Fitting a nanobody to a kinase association domain

A binder at this site has to satisfy several kinds of chemistry at once. A helix exposes a phenylalanine among polar and acidic neighbours, while nearby strands present backbone hydrogen-bonding groups, leucines and charged side chains. The problem is to cover the greasy parts without stranding polar groups away from water. The target is a calcium/calmodulin-dependent protein kinase II association-domain protein from Chlorobiaceae, and the binder is a nanobody. All structures and binding effects here are computed rather than measured.

Target sequence: MTHFKTAEEILFGWVTRVCSANPDEIAALYHENAVLIPTFSPHTVMGPVAIREYFAQLATREGMGVRLHSKALRKHILSDSISTISGIYSFEFEVDGVLLSFPSRFSFVVDITQPKPIIHHHSSQVPRNLS

Starting nanobody: EVQLVESGGRLVRTGGSLRLSCAASGRTFSDEWMGWFRQAPGKEREVVAAISWSLGVTWHADFVKGRFTISRDNAKNTVYLQMNSLKPEDTAVYYCAASKGVGSFKRIHYWGQGTQVTVSS

Here is the predicted structure of the unmutated complex.
Amino acid sequence: MTHFKTAEEILFGWVTRVCSANPDEIAALYHENAVLIPTFSPHTVMGPVAIREYFAQLATREGMGVRLHSKALRKHILSDSISTISGIYSFEFEVDGVLLSFPSRFSFVVDITQPKPIIHHHSSQVPRNLS
Amino acid sequence: EVQLVESGGRLVRTGGSLRLSCAASGRTFSDEWMGWFRQAPGKEREVVAAISWSLGVTWHADFVKGRFTISRDNAKNTVYLQMNSLKPEDTAVYYCAASKGVGSFKRIHYWGQGTQVTVSS
């Protein structure tokens, strides 16, 4: 199993796995007790079967990928093993050859001592102006 | 505009080593990623390794893990691929690639012209 040394490695690993559209490899990053609050579902997703299923549906989108906006990253080290990493990424996929982009705010809580290091992942679309 | 120039491809024996270089010019890579792809005859181009320029984090495809290492030299705007324990299956044209934004293997903005690596039995 891959062993991650930093929260940034976990984030980049997640990004590359989403871009490869392999739901098993994506879900393998999530702890068995992980909580996912995902961009494209109104439901909180918990447990390995439900998390895998969410990413399997996401992987069916043509050209599915994630573009990370690295300048917005913020990390907090909470302990020797626990960190948060937050920022903005954009989910991208094609509809009829047109690339659509969904900028989303995210936060991960990760434990670098775990082979499945993602404990919590919150991801929501960036709101439009609310005046 | 970004220009990518690969070098270092040559004929090597099975078990040998090579280092490929990709020099980037035209502008600074503060928020882009770079990667190495390869294309064997009759096969589709596939990603080998990637590096996030801004984060310094690397990723390697499973078929090269433990044998190949991507790295960068920010002062030279250069990305390297150290290739060890080479196998005949590694024979391919190796391409350097760059893209704006991390993680999109499907939307490469810039490609090099490629460098041939041939691994003999």

Residues are numbered sequentially along each chain, not by an antibody scheme. Every substitution is in the nanobody, whose binding loops are CDR1, CDR2 and CDR3. Each variant is built on and compared with the baseline, the best design so far.

1. Carrying Trp33Phe in CDR1, the binder is predicted to bind far better than the starting design. The tryptophan has no steady target contact, whereas the phenylalanine rests against the target's helical Phe12, so the smaller ring probably fits better there. Binder Phe105 also gains target Ser20, while binder Val102 and Lys106 lose some packing. This variant becomes the baseline.

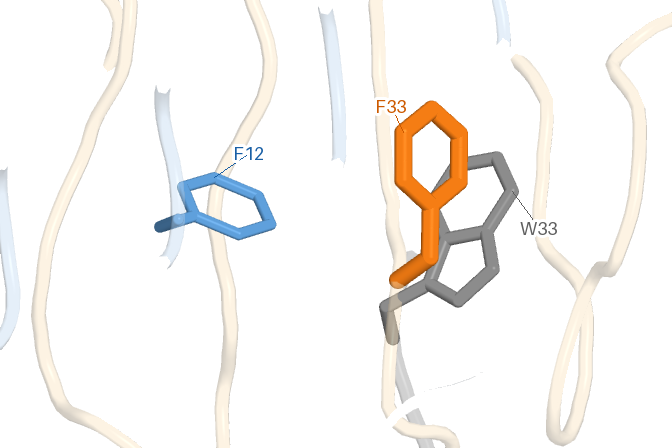
Trp33Phe, with the old side chain in gray, the new one in orange and target Phe12 in blue. Each close-up shows one of several predicted models, with close polar atoms joined by dashes; some don't hold up in repeat predictions, and the text doesn't count them.

2. After Leu55Asn and Trp59His in CDR2, the predicted affinity is much lower. Binder Leu55 lies against target Leu68 and Leu73, contacts the polar asparagine gives up, and binder Ser54 loses its hydrogen bond to target Ser70. The histidine still covers target Phe12, Gly13 and Thr16. Lost hydrophobic packing at position 55 is thus the likelier cause, although the substitutions are not separated.

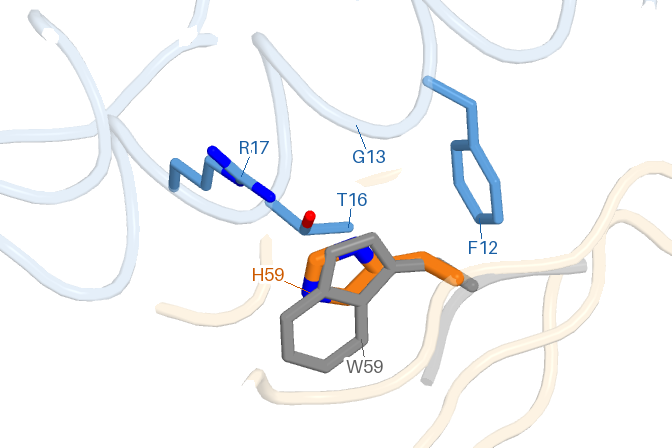
Trp59His beside target Phe12, Gly13, Thr16 and Arg17.

3. Versus the baseline, the variant with Ser52Phe, Leu55Ile, Gly101Asp and Arg107Ser is predicted to be much the weaker binder. It cannot be placed reliably on the target. In the baseline, binder Arg107 forms salt bridges with target Glu92 and Glu94, which serine cannot do, and binder Ser52 sits against target Phe12, where a ring might be crowded. Either could contribute.

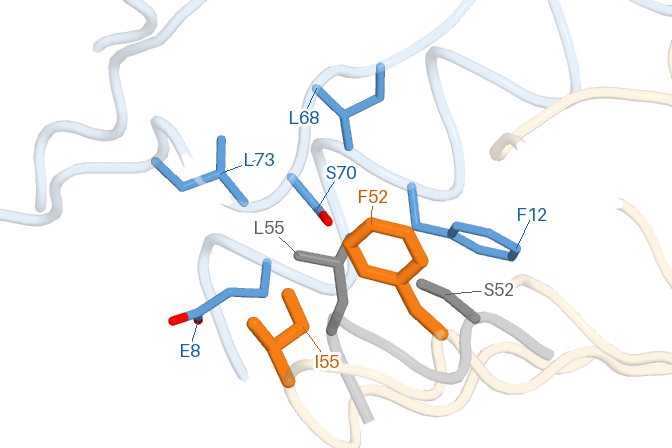
Leu55Ile and Ser52Phe with target Glu8, Phe12, Leu68, Ser70 and Leu73.

4. Carrying Leu55Ser, Val102Tyr, Gly103Ser and Phe105Met, the binder is severely impaired in modelled binding, with no dependable complex. The substitutions remove the leucine that meets target Leu68 and Leu73 and the ring that covers target Thr16, Cys19 and Ser20. They also add bulk where CDR3 bonds to the backbone of target Gly65 and Val66. No single one can be blamed.

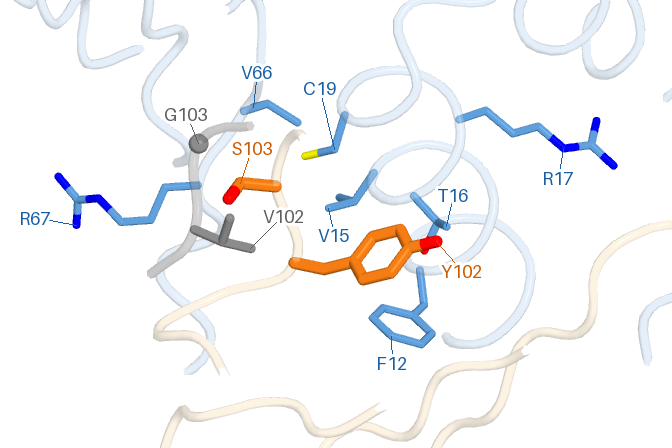
Val102Tyr and Gly103Ser, overlaid on the earlier design's pose, near target Phe12, Val15, Cys19, Val66 and Arg67.

5. After Ser52Asn in CDR2, the computed affinity is about the same. Both side chains touch target Phe12, so this position seems to accept either small polar residue. Binder Leu55 loses contact with target Leu68 at little apparent cost. The baseline stays as it is.

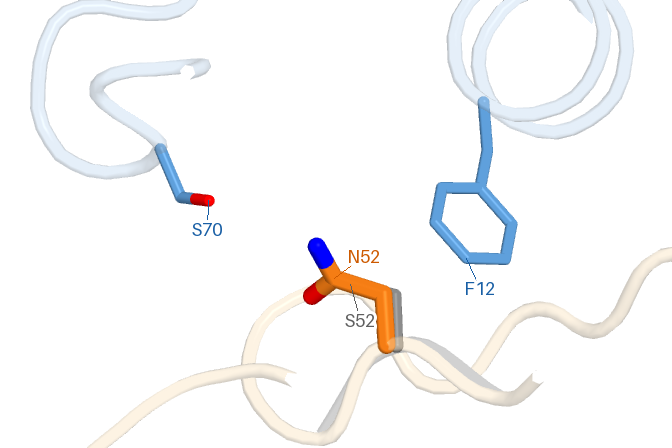
Ser52Asn next to target Phe12 and Ser70.

6. Versus the baseline, the variant with Ser52Asn, Ser99Gln, Gly101Gln and Val102Thr is expected to be the stronger binder. Where valine only grazes the target, binder Thr102 meets target Val15 and hydrogen-bonds to the backbone of target Val66 and Leu68. Threonine resembles valine but carries a hydroxyl, which may suit a strand edge. Binder Gln101 lies along target Arg67, replacing the glycine's backbone hydrogen bond, and binder Phe105 gains a backbone bond to target Cys19. Positions 52 and 99 gain no contacts, so 101 and 102 are plausible but unproven sources of the improvement. All four substitutions enter the baseline.

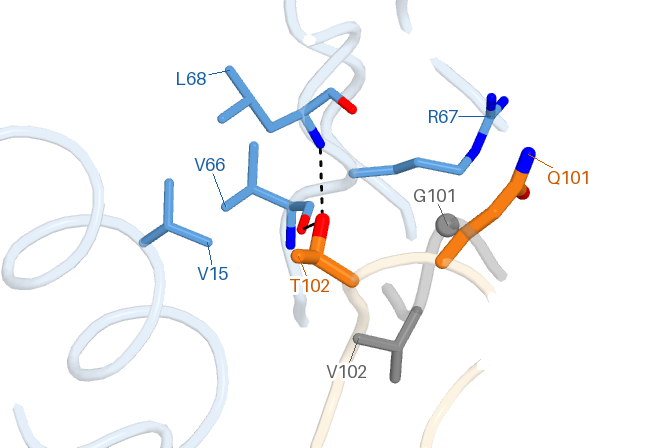
Val102Thr and Gly101Gln with target Val15, Val66, Arg67 and Leu68.

7. Carrying Val57Leu in CDR2, the binder is predicted to bind less well than the baseline. Valine touches target Glu8, Glu9 and Phe12. Leucine loses Glu9, and binder Phe33 no longer reaches target Phe12. The longer side chain probably disturbs the fit around that ring.

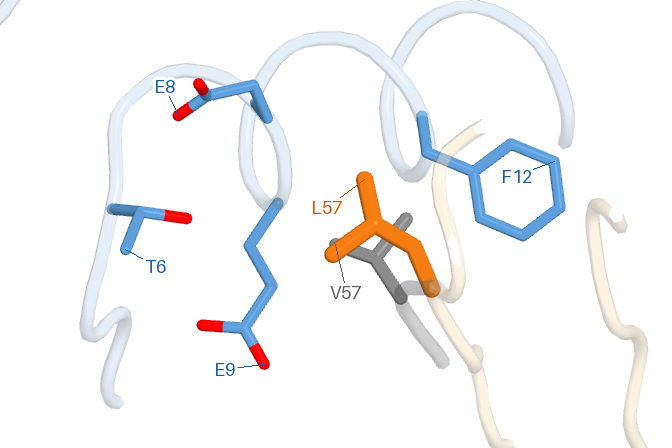
Val57Leu among target Thr6, Glu8, Glu9 and Phe12.

8. After Ile51Asn and Gly103Phe, the modelled affinity is far lower. The new CDR3 ring contacts target Phe12, Val15 and Leu68, and its backbone bonds to Leu68, but binder Thr102 loses its bonds to the strand and binder Ser104 leaves target Gly63. Binder Ile51 scarcely meets the target, so any cost there may lie within the nanobody's fold. Added contacts need not pay for rearranging a loop.

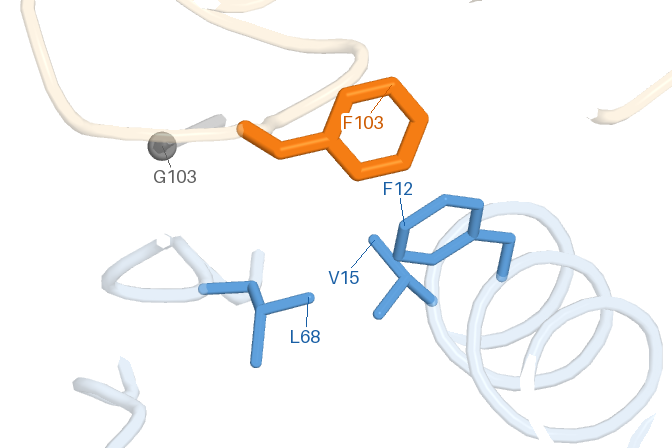
Gly103Phe with target Phe12, Val15 and Leu68, the old binder overlaid on the new pose.

9. Versus the baseline, the variant with Asp31Ala and Gln99Asn is predicted to be about as good a binder. Neither position holds a steady target contact before or after. Binder Ser54 and Thr102 lose their hydrogen bonds to the target, which cautions against treating those bonds as essential. Neither substitution is kept.

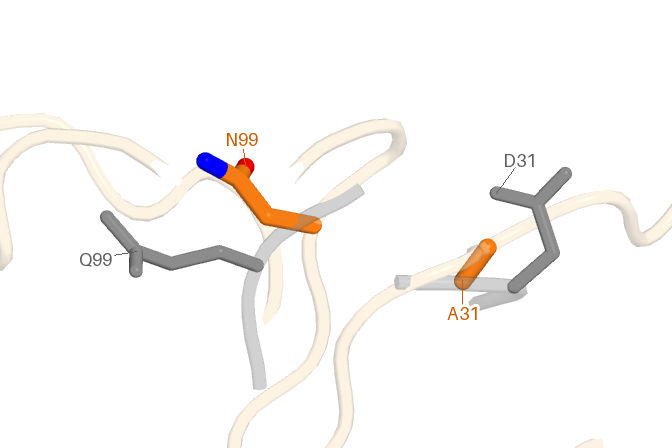
Asp31Ala and Gln99Asn, with no target residue near enough to draw.

10. Carrying Asn52Ser, Gln101Gly, Thr102Val and His109Gln, the binder is greatly impaired in computed binding. This undoes most of variant 6. Position 101 stops packing against target Arg67, and binder Phe105 loses target Ser20 and its backbone bond to target Cys19. The restored valine trades target Val15 for Phe12 and Leu68, apparently without compensating. Position 109 has no steady target contact, but an indirect effect remains possible.

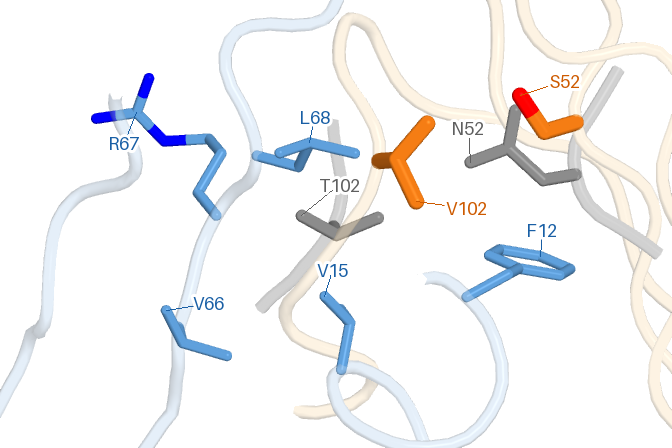
Thr102Val and Asn52Ser with target Phe12, Val15, Val66, Arg67 and Leu68.

11. After Ala50Lys and Gly103Asp, the expected affinity is much lower, and the binding geometry becomes uncertain. In the baseline, binder Ala50 tucks against target Phe12, and binder Gly103 skims target Cys19 and Val66. Larger, charged side chains probably suit these nonpolar surroundings poorly, though their separate effects are unknown.

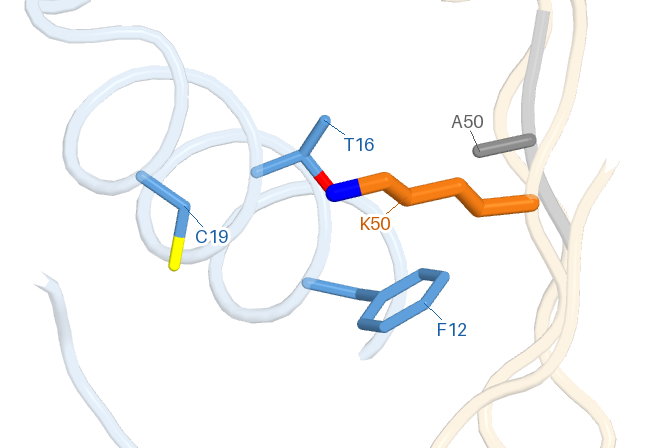
Ala50Lys near target Phe12, Thr16 and Cys19.

12. Versus the baseline, the Glu32Asp variant is modelled as a roughly equal binder and is not retained. The shorter CDR1 acid hydrogen-bonds to target Ser70, which glutamate only brushes. However, binder Ser54 loses its bond to that serine, and binder Thr102 loses target Val15 and Val66. The gain and losses may cancel.

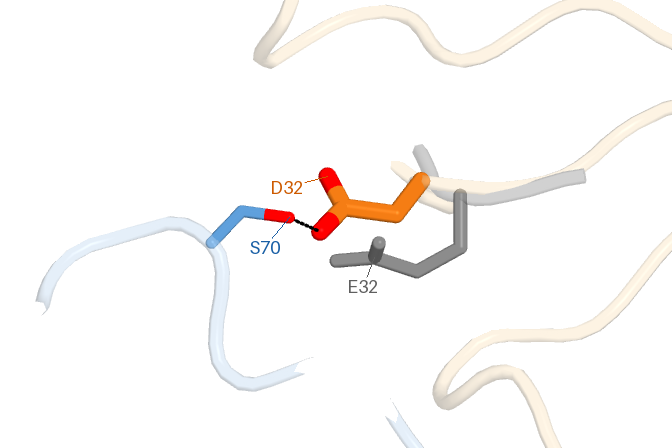
Glu32Asp beside target Ser70.

13. Carrying Ser104Phe in CDR3, the binder is predicted to bind far worse than the baseline. The serine sits against Gly63 in a target loop, while the phenylalanine yields no trustworthy arrangement of the complex. Lack of room for the ring is a reasonable inference.

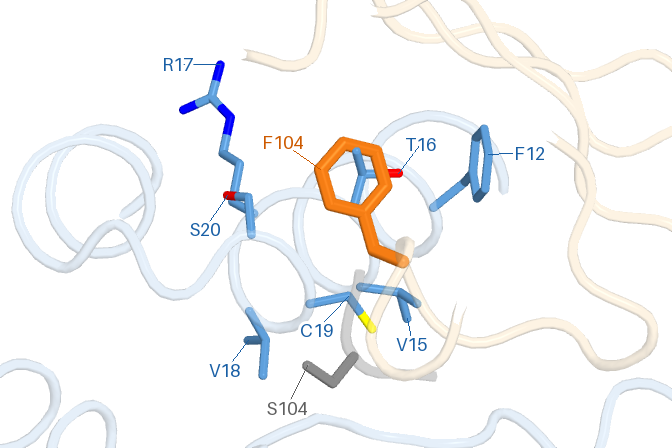
Ser104Phe, overlaid on the earlier design's pose, near target Phe12 and Val15 through Ser20.

14. After Trp59Ile in CDR2, the predicted affinity is essentially the same. Isoleucine keeps target Phe12 and Thr16 but gives up Gly13 and Arg17. Elsewhere, binder Asp62 and Gln101 gain hydrogen bonds as binder Ser54 and Thr102 lose some. A smaller hydrophobic group seems sufficient here, though the baseline keeps tryptophan.

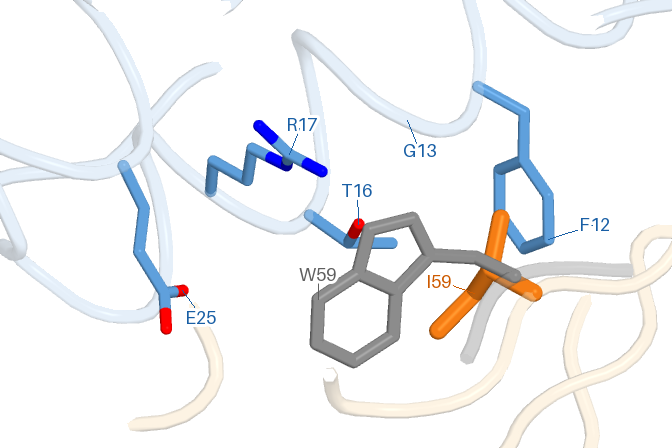
Trp59Ile with target Phe12, Gly13, Thr16, Arg17 and Glu25.

15. Versus the baseline, the variant with Asp31Ile in CDR1 and Trp53Arg in CDR2 is predicted to be the stronger binder. Neither position steadily touches the target before or after, so direct contacts do not explain the gain. Binder Thr102 now meets target Phe12 and swaps its earlier hydrogen bonds for a backbone-to-backbone bond with target Leu68, while binder Ser104 leaves target Gly63. Both substitutions join the baseline.

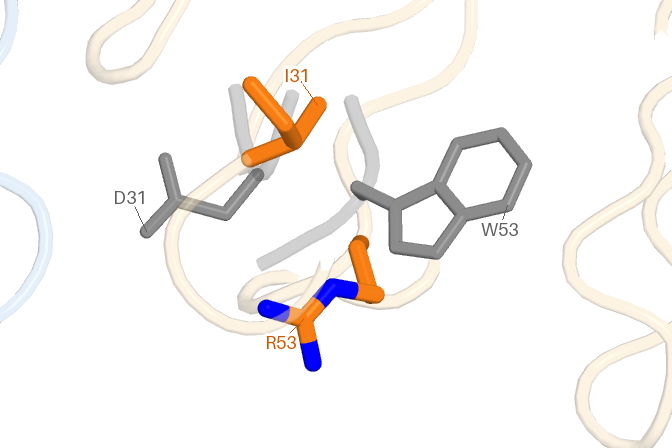
Asp31Ile and Trp53Arg, with no target residue within drawing range.

16. Carrying Ile51Leu, Thr58Val, Gly103Phe and Arg107Gln, the binder is strongly impaired in predicted binding. Neutral glutamine loses the arginine's salt bridges to target Glu92 and Glu94 and its hydrogen bond to target Gly63. Binder Phe103 reaches the target helix, but takes over binder Thr102's contacts with target Phe12 and Leu68. Positions 51 and 58 remain peripheral, making the CDR3 substitutions the likelier causes.

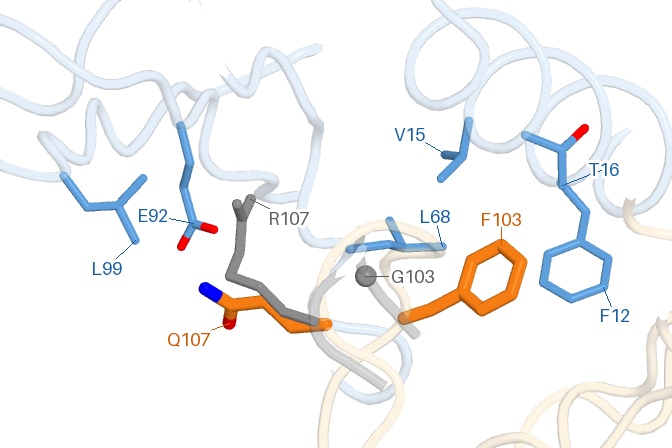
Gly103Phe and Arg107Gln with target Phe12, Val15, Thr16, Leu68, Glu92 and Leu99, the old binder overlaid on the new pose.

The best design is variant 15, predicted to bind far better than the start. It carries Asp31Ile, Trp33Phe, Ser52Asn, Trp53Arg, Ser99Gln, Gly101Gln and Val102Thr.

Final nanobody: EVQLVESGGRLVRTGGSLRLSCAASGRTFSIEFMGWFRQAPGKEREVVAAINRSLGVTWHADFVKGRFTISRDNAKNTVYLQMNSLKPEDTAVYYCAAQKQTGSFKRIHYWGQGTQVTVSS

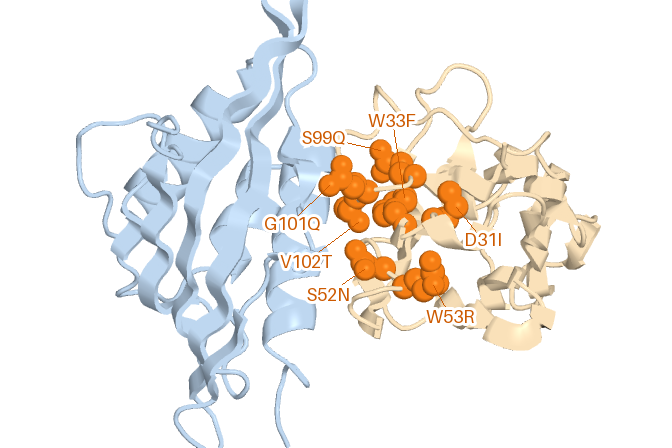
The final complex, with the target in pale blue, the binder in pale orange and side chains that differ from the start as orange spheres.

The predictions favor a closely fitted, mostly nonpolar enclosure for target Phe12, built from binder positions 33, 50, 52, 57, 59 and 102. Size matters here: phenylalanine is preferred to tryptophan at 33 and valine to leucine at 57, whereas 52 accepts serine or asparagine and 59 accepts tryptophan or isoleucine. Binder Leu55 and Phe105 extend the hydrophobic cover to target Leu73 and Cys19. Binder Ile31 and Arg53 are favored as a pair, for unclear reasons.

Along the target's strands, the predictions favor a CDR3 with glutamine at 101 against target Arg67, threonine at 102 bonding to target Leu68, small residues at 103 and 104, and arginine at 107 facing target Glu92 and Glu94. They argue most directly against a bulky ring at 104. On the less certain evidence of combined substitutions, they also discourage a large charged residue at 50, a polar one at 55, replacing the glycine at 103, and removing the positive charge at 107.